# Mutational analysis of a minibinder against a DUF4232 domain-containing protein

Target, a DUF4232 domain-containing protein from Streptosporangiales: MKALIVTGAMLGTIAAATVPAQAAGAQAEAQPVQCTAGRLKAQVGRIDPAAGNRFAPLVLTNVSGRSCWTRGFVGLIMIDAHRDALTTRVRRDGPAGPRVVLAPGGRAVARLHWGAVETGAETSCPAPSGLLVIPPDERAFLDIPFKADRVCDHGLIRVGPLKKG

Starting minibinder, 89 residues: SVYEKLLEAKTVEEHYEARAKIYELIQEAVKNEDPEALRKLISVLDTLIAEAEPKIDDEDFLQIYLNYVFQRESAQRRLNEVLAKLAAQ

Predicted starting complex, target first:
Amino acid sequence: MKALIVTGAMLGTIAAATVPAQAAGAQAEAQPVQCTAGRLKAQVGRIDPAAGNRFAPLVLTNVSGRSCWTRGFVGLIMIDAHRDALTTRVRRDGPAGPRVVLAPGGRAVARLHWGAVETGAETSCPAPSGLLVIPPDERAFLDIPFKADRVCDHGLIRVGPLKKG
Amino acid sequence: SVYEKLLEAKTVEEHYEARAKIYELIQEAVKNEDPEALRKLISVLDTLIAEAEPKIDDEDFLQIYLNYVFQRESAQRRLNEVLAKLAAQ
Repeated sequence: MKALIVTGAMLGTIAAATVPAQAAGAQAEAQPVQCTAGRLKAQVGRIDPAAGNRFAPLVLTNVSGRSCWTRGFVGLIMIDAHRDALTTRVRRDGPAGPRVVLAPGGRAVARLHWGAVETGAETSCPAPSGLLVIPPDERAFLDIPFKADRVCDHGLIRVGPLKKG
Repeated sequence: SVYEKLLEAKTVEEHYEARAKIYELIQEAVKNEDPEALRKLISVLDTLIAEAEPKIDDEDFLQIYLNYVFQRESAQRRLNEVLAKLAAQ
């Protein structure tokens, strides 16, 4: 009778890896949460001029103690020195990239691009002192310094997708 | 009225134009210390917010909605400042 061979039948029961504990641990570790506004700090890096164009990195840093993911495009609202909302037009530049997983202290970067020369009949351009940054899938704002002489074409900022920094 | 014209905004571009005009009107009302103009602008913003809210699954309308929400908060803060200034006179 093959039961003697399965005397190693204790094999199935003695195959001693407790699958439930291992599976639970693996699943918990495999799914970081999405980065929320409360997990992030934002800053605008150096503004690089190129003729009538301006470029700057917008850096989001995971300041929580746990990994989180982000993907896509931030929303933006420029504010003036009196904290009043300036007109702000956001255009997404290119397709959304893949998810970016940020370990504690990890950074994601979106490229900002705007024009500093009046367009059409425009006679003045918004001049921000601050920027409200809306992380993807959020309604909360990160409120940061952002000083630019002029953001022309009626406050148009082109925003690249968030990429691992 | 200028207020009724603002409420005619429908497209994404028309909403950006409306926001620019509302900013100018808020600055004018603050300069003139005119709380009634600020109250009217808040009412306009409340209507525009309510009209945009069902459309926020669209990323452009989410941006528009959040802009109006923040602009309404700015207008309310400026209204409170003007009222405090007038009460101190």

The site combines strands and loops. Target I77, I79, L132, I134 and F141 form a hydrophobic patch, accompanied by a loop from H82 to T88 that carries the acidic D84, and by the basic residues R89, R92 and R139. The starting binder meets this surface with helices 2 and 4. All structures and binding changes described here are computed predictions, not laboratory measurements.

Mutations always refer to the binder. Each mutant is built on the parent sequence, meaning the best design up to that point.

## 1. A20L, R77H

Binder A20 rests against target T87, while binder R77 hydrogen-bonds to the backbone of target H82 and R83 and pairs with D84. Introducing both mutations gives a decline in predicted binding, and neither is kept. L20 only grazes the target, and H77 makes no lasting contact. Histidine, shorter and mostly uncharged, probably cannot replace arginine at this loop, although L20 may share the blame.

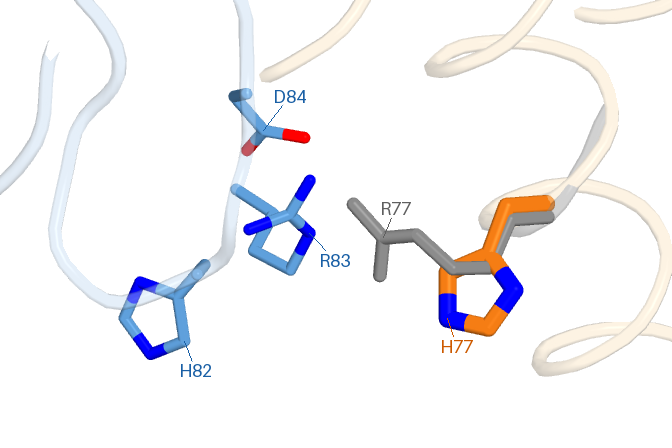
R77H beside target H82, R83 and D84, with the old side chain gray, the new one orange and target residues blue. Throughout, dashed lines are the polar contacts of just the one model drawn; only those that persist from model to model count as bonds in the text.

## 2. N67T, F70Y

Binder N67 touches target I77, and binder F70 covers target I77, I79, A85, L132 and F141. Compared with the parent sequence, the mutant shows tighter predicted binding, and both mutations are carried forward. T67 just brushes target I77. Y70 retains most of the hydrophobic contacts and adds a hydrogen bond to the target R83 backbone. Tyrosine plausibly suits this boundary between patch and loop, but the gain could equally come from T67.

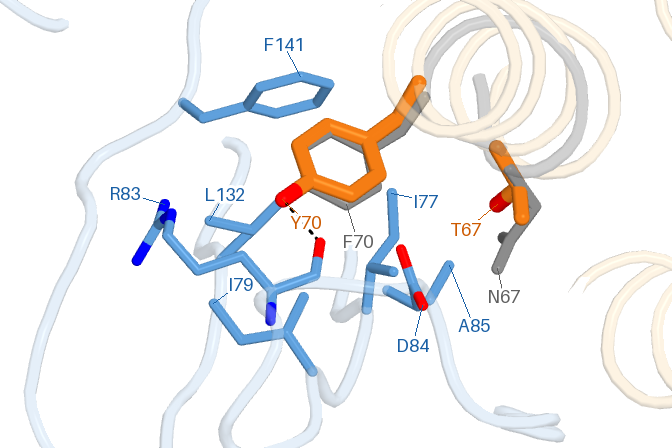
F70Y and N67T with target I77, I79, R83, A85, L132 and F141.

## 3. R19Q, E59P, E73K

Binder R19 hydrogen-bonds to the target T88 backbone, binder E59 forms a salt bridge with target R92, and binder E73 has no stable partner. These mutations are predicted to help binding, and all three enter the parent sequence. Q19 skims target T87, P59 lies against target R92, and K73 remains free. Binder Y16 gains a backbone hydrogen bond to target T87. With two polar interactions given up, the contacts do not readily explain the improvement.

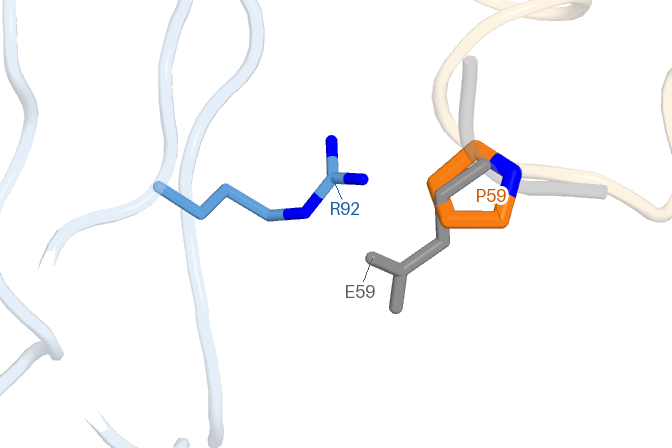
E59P beside target R92.

## 4. P59E, L66F

Binder P59 contacts target R92, and binder L66 sits against target I134 and R139. After mutation, the modelled interface is plausibly less stable, so the parent sequence stands. E59 recovers its salt bridge and F66 reaches the same residues as leucine, while binder Y16 loses its bond to target T87. The ring may be too bulky here, or proline may position helix 4 better.

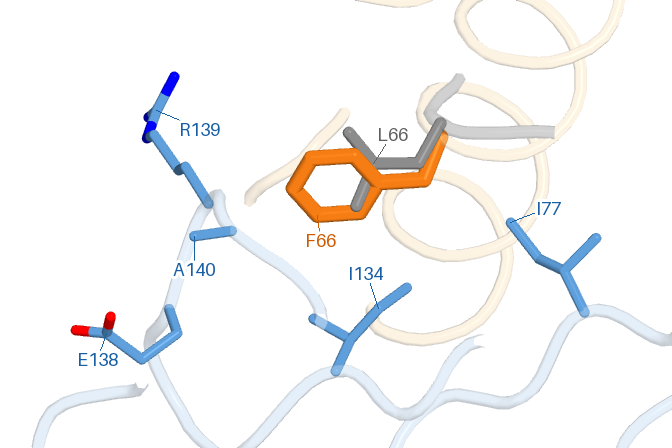
L66F among target I77, I134, E138 and R139.

## 5. Q63D, L66F, T67N, R77A

Binder Q63 hydrogen-bonds to the target L76 backbone. Binder L66 meets target I134 and R139, T67 meets target I77, and R77 holds target H82 to D84. Swapping in all four mutations yields a much weaker predicted binder, which is discarded. D63 trades the backbone bond for a salt bridge with target R92, and A77 releases the loop. F66 keeps leucine's partners, and N67 adds a bond to the target L86 backbone. The new polar contacts apparently cannot replace those lost at positions 63 and 77.

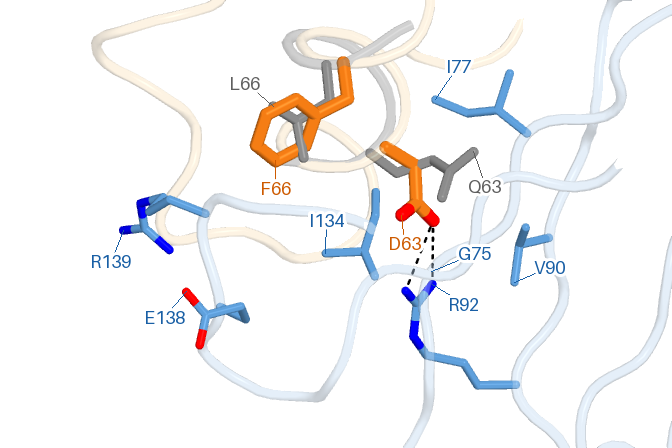
Q63D and L66F with target G75, V90, R92, I134 and R139.

## 6. Y16I, Q27N, L62A

Binder Y16 lies along target T87 to R89, Q27 hydrogen-bonds to target D84, and L62 grazes target E138 and R139. Together the mutations have a neutral influence on predicted binding and are not retained. I16 still touches target R89, N27 scarcely reaches target D84, and A62 loses contact. The lost interactions may be minor, or offset by new packing such as that of binder I56 against target R139.

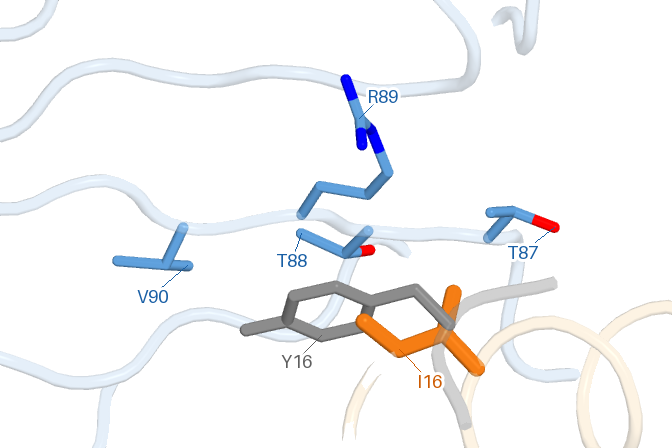
Y16I alongside target T87, T88, R89 and V90.

## 7. Y23L, I56F, L66E

Binder Y23 hydrogen-bonds to target D80 and touches D84 and L86. Binder I56 brushes target R139, and L66 contacts target I134 and R139. Introducing the three mutations lowers predicted binding, leaving the parent sequence unchanged. F56 settles against target R139 and E66 forms a salt bridge with it, but hydrogen bonds to target D80, D84 and T87 disappear. Those losses, or the cost of placing a charge beside the hydrophobic target I134, may outweigh the gains.

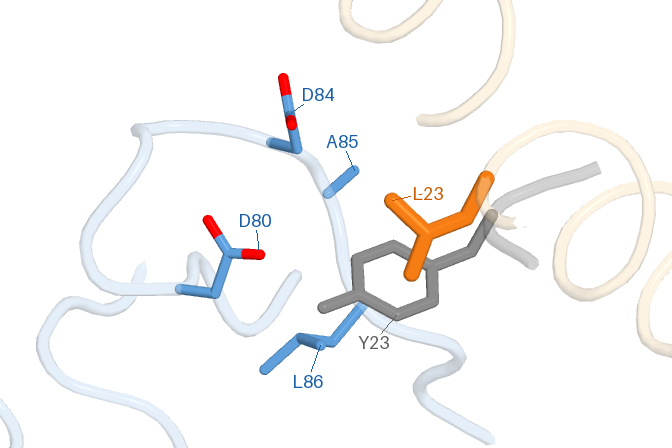
Y23L near target D80, D84, A85 and L86.

## 8. L66V, Y70I

Binder L66 touches target I134 and R139, while binder Y70 spans the hydrophobic patch and bonds to the target R83 backbone. Relative to the parent sequence, the mutant gives equivalent predicted binding and is not adopted. I70 loses target I79 and R83, but V66 adds target I77, and binder L62 closes against target D137 to R139. Smaller aliphatic residues seem to be tolerated, perhaps because packing redistributes.

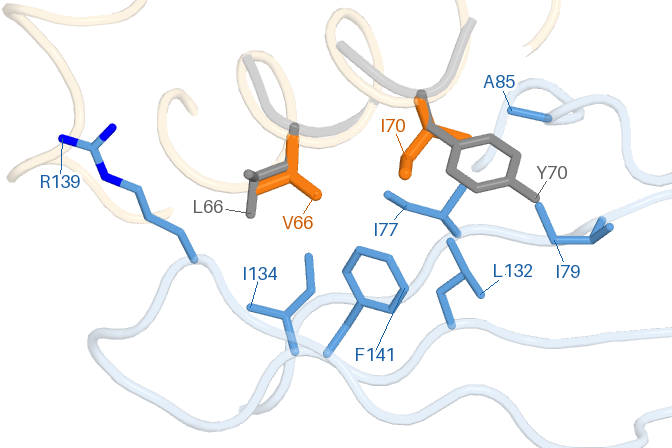
Y70I and L66V with target I77, I79, A85, L132, I134, R139 and F141.

## 9. Y23I, E33N, Y65F, L66N

Binder Y23 contacts target D80, D84 and L86, while binder E33, in a loop, has no steady partner. Binder Y65 grazes target R139, and L66 meets target I134 and R139. This set is predicted to help binding, and the mutant becomes the parent sequence.

I23 fits against target A85, L86 and T87, F65 leans on target R139, and N33 stays free. N66 keeps target I134 and adds a hydrogen bond to the E138 backbone, while binder L62 gains target D137. A small neutral amide plausibly suits a spot where hydrophobic surface meets loop backbone, although no single mutation can be credited.

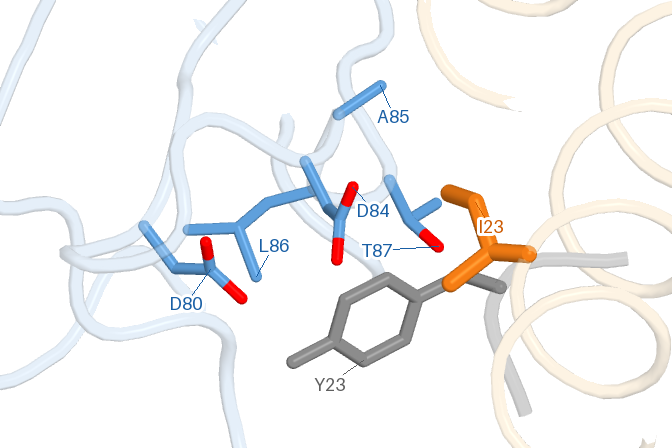
Y23I near target D80, D84, A85, L86 and T87.

## 10. F65E, Y70F, S74H, R78Y

Binder F65 rests on target R139, Y70 bonds to the target R83 backbone, and binder S74 and R78 both engage target D84. The modelled interface after these mutations is plausibly less stable, and they are dropped. E65 pairs with target R139, F70 keeps only its packing, and H74 and Y78 hydrogen-bond to target D84. However, binder positions 77 and 78 both lose their salt bridges to that aspartate, a likely contributor to the decline.

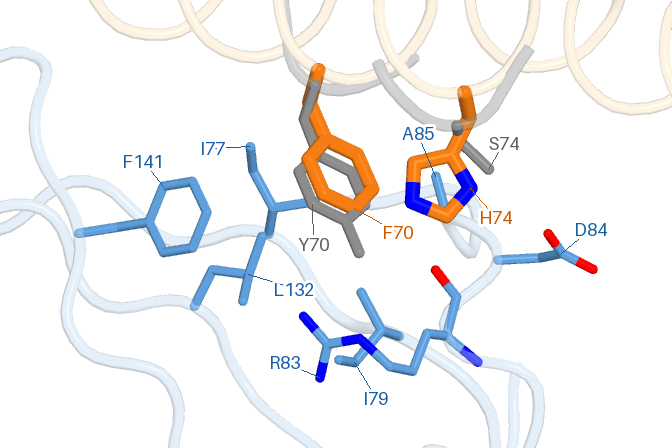
Y70F and S74H with target I79, R83, D84, A85 and F141.

## 11. I23R, Q63T, N66F

Binder I23 covers target A85 to T87, and binder Q63 and N66 bond to the backbone of target L76 and E138, respectively. With the mutations swapped in, the binder is predicted to be much weaker, so the parent sequence is kept. R23 gains a salt bridge with target D80 and F66 contacts target I134, R139 and F141, but both backbone bonds vanish. Threonine is probably too short to substitute for glutamine, and phenylalanine has no hydrogen-bonding side-chain group.

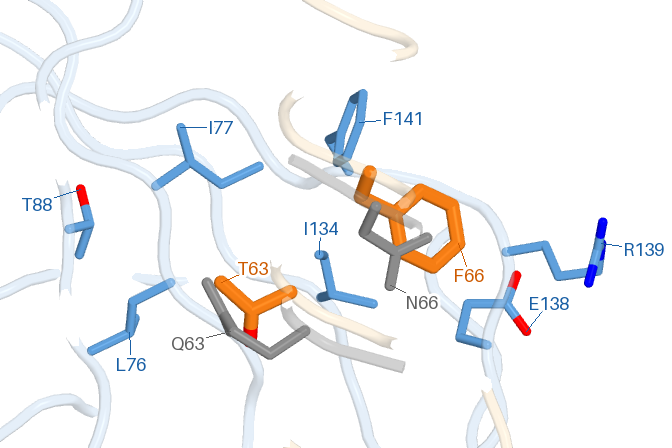
N66F and Q63T with target L76, T88, I134, E138, R139 and F141.

## 12. F65L, T67A, Y70F, Q71A

Binder F65 contacts target R139, and Y70 contacts the patch and target R83. Binder T67 and Q71 only skim target I77 and A85, respectively. These interface mutations are neutral for predicted binding and are not carried forward. L65 and both alanines make glancing contacts, and F70 preserves the packing without the hydrogen bond. The tyrosine hydroxyl appears dispensable here, though new bonds from binder Q19 and S74 to the target backbone may compensate.

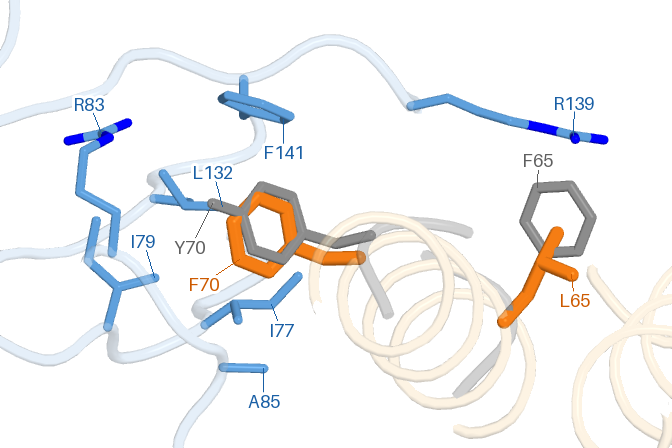
Y70F and F65L with target I77, I79, R83, L132, R139 and F141.

## 13. P59Y, D60W, Y70I

Binder P59 touches target R92, D60 forms a salt bridge with the same arginine, and Y70 covers the hydrophobic patch. Introducing these mutations brings a large decline in predicted binding, and none is kept. Y59 reaches target F73, V74 and R92, and W60 lies on target V90 and R92 without the charge pairing. I70 loses target I77, I79 and R83, and the salt bridge from binder E13 to target R89 also breaks. Because Y70I is tolerated in mutant 8, the two large aromatics are the likelier cause, perhaps by displacing the binder.

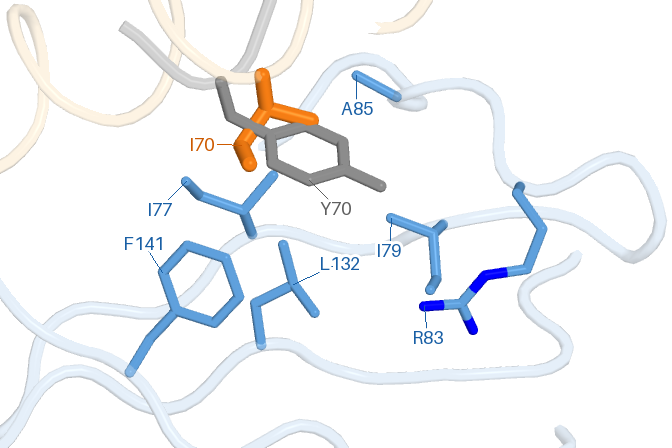
Y70I among target I77, I79, R83, A85, L132 and F141.

## 14. Y70T, S74N

Binder Y70 links the patch to the target R83 backbone, and binder S74 hydrogen-bonds to target D84. Compared with the parent sequence, which is retained, the mutant produces similar predicted binding. T70 touches only target I77, while N74 bonds to the backbone of target R83 and A85. These bonds may make up for the lost ring, or position 70 may matter less than its broad contact suggests.

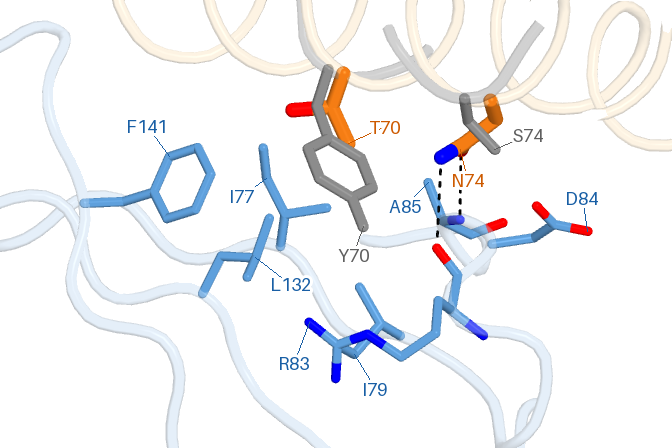
Y70T and S74N with target I77, I79, R83, D84 and A85.

## 15. A20T, I23V, Q63V, N66Y

Binder A20 grazes target T87, and I23 lies on target A85 to T87. Binder Q63 and N66 hold the backbone at target L76 and E138. This combination is predicted to hurt binding severely and is set aside. T20 hydrogen-bonds to target T87, and Y66 spreads over the patch and bonds to the target R139 backbone. However, V23 almost loses contact, V63 touches only target G75, and the bonds to target L76 and E138 are gone. As in mutants 5 and 11, loss of Q63 coincides with an aromatic at position 66, so either or both may be responsible.

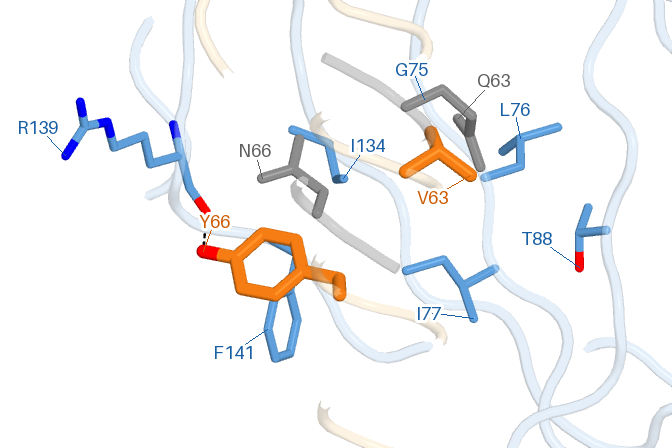
N66Y and Q63V with target G75, L76, I77, I134, R139 and F141.

## 16. D60E, K73R, S74D

Binder D60 pairs with target R92, K73 brushes target F141, and S74 bonds to target D84. The modelled interface is plausibly as stable as before, and the parent sequence stays. E60 and R73 make only marginal contacts, which suggests that the salt bridge at position 60 is not essential. D74 sits near the like charge of target D84, a cost possibly balanced by its hydrogen bond to the target A85 backbone.

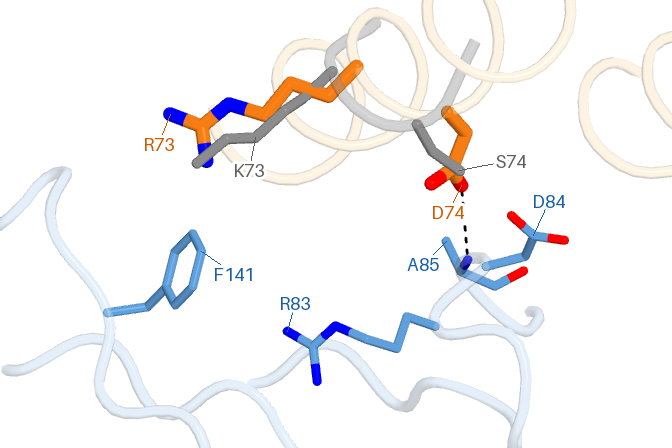
S74D and K73R with target R83, D84, A85 and F141.

## Final design

The best design is mutant 9, whose predicted binding is far better than that of the starting sequence and whose interface is modelled with confidence. It carries R19Q, Y23I, E33N, E59P, Y65F, L66N, N67T, F70Y and E73K.

Final sequence: SVYEKLLEAKTVEEHYEAQAKIIELIQEAVKNNDPEALRKLISVLDTLIAEAEPKIDDPDFLQIFNTYVYQRKSAQRRLNEVLAKLAAQ

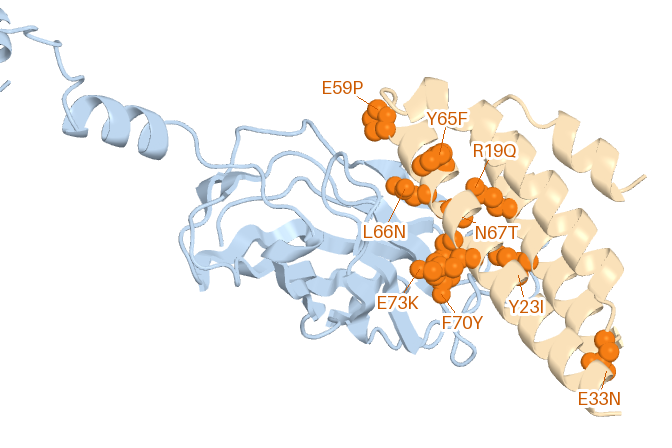
The final complex, with the target pale blue, the binder pale orange and side chains that differ from the start as orange spheres.

## What the target wants from a binder

Since every mutant combines several changes, preferences at single positions are inferences. The predictions favor neutral amides on helix 4 that reach the target backbone: binder Q63 at target L76, and binder N66 at target E138, with leucine or valine also workable at 66. They also favor arginines at binder positions 77 and 78, facing target D84.

For packing, the favored design places binder I23 on target A85 to T87, P59 on target R92 and F65 on target R139. Binder Y70 covers the hydrophobic patch, although phenylalanine, isoleucine and threonine are each tolerated in some combinations. Binder E13, E53 and D60 supply acidic partners for target R89, R139 and R92.

The predictions disfavor replacing Q63 while placing an aromatic at 66, installing large aromatics at both 59 and 60, and removing the arginines at 77 or 78. Added salt bridges or broader hydrophobic contact do not rescue predicted binding in those mutants.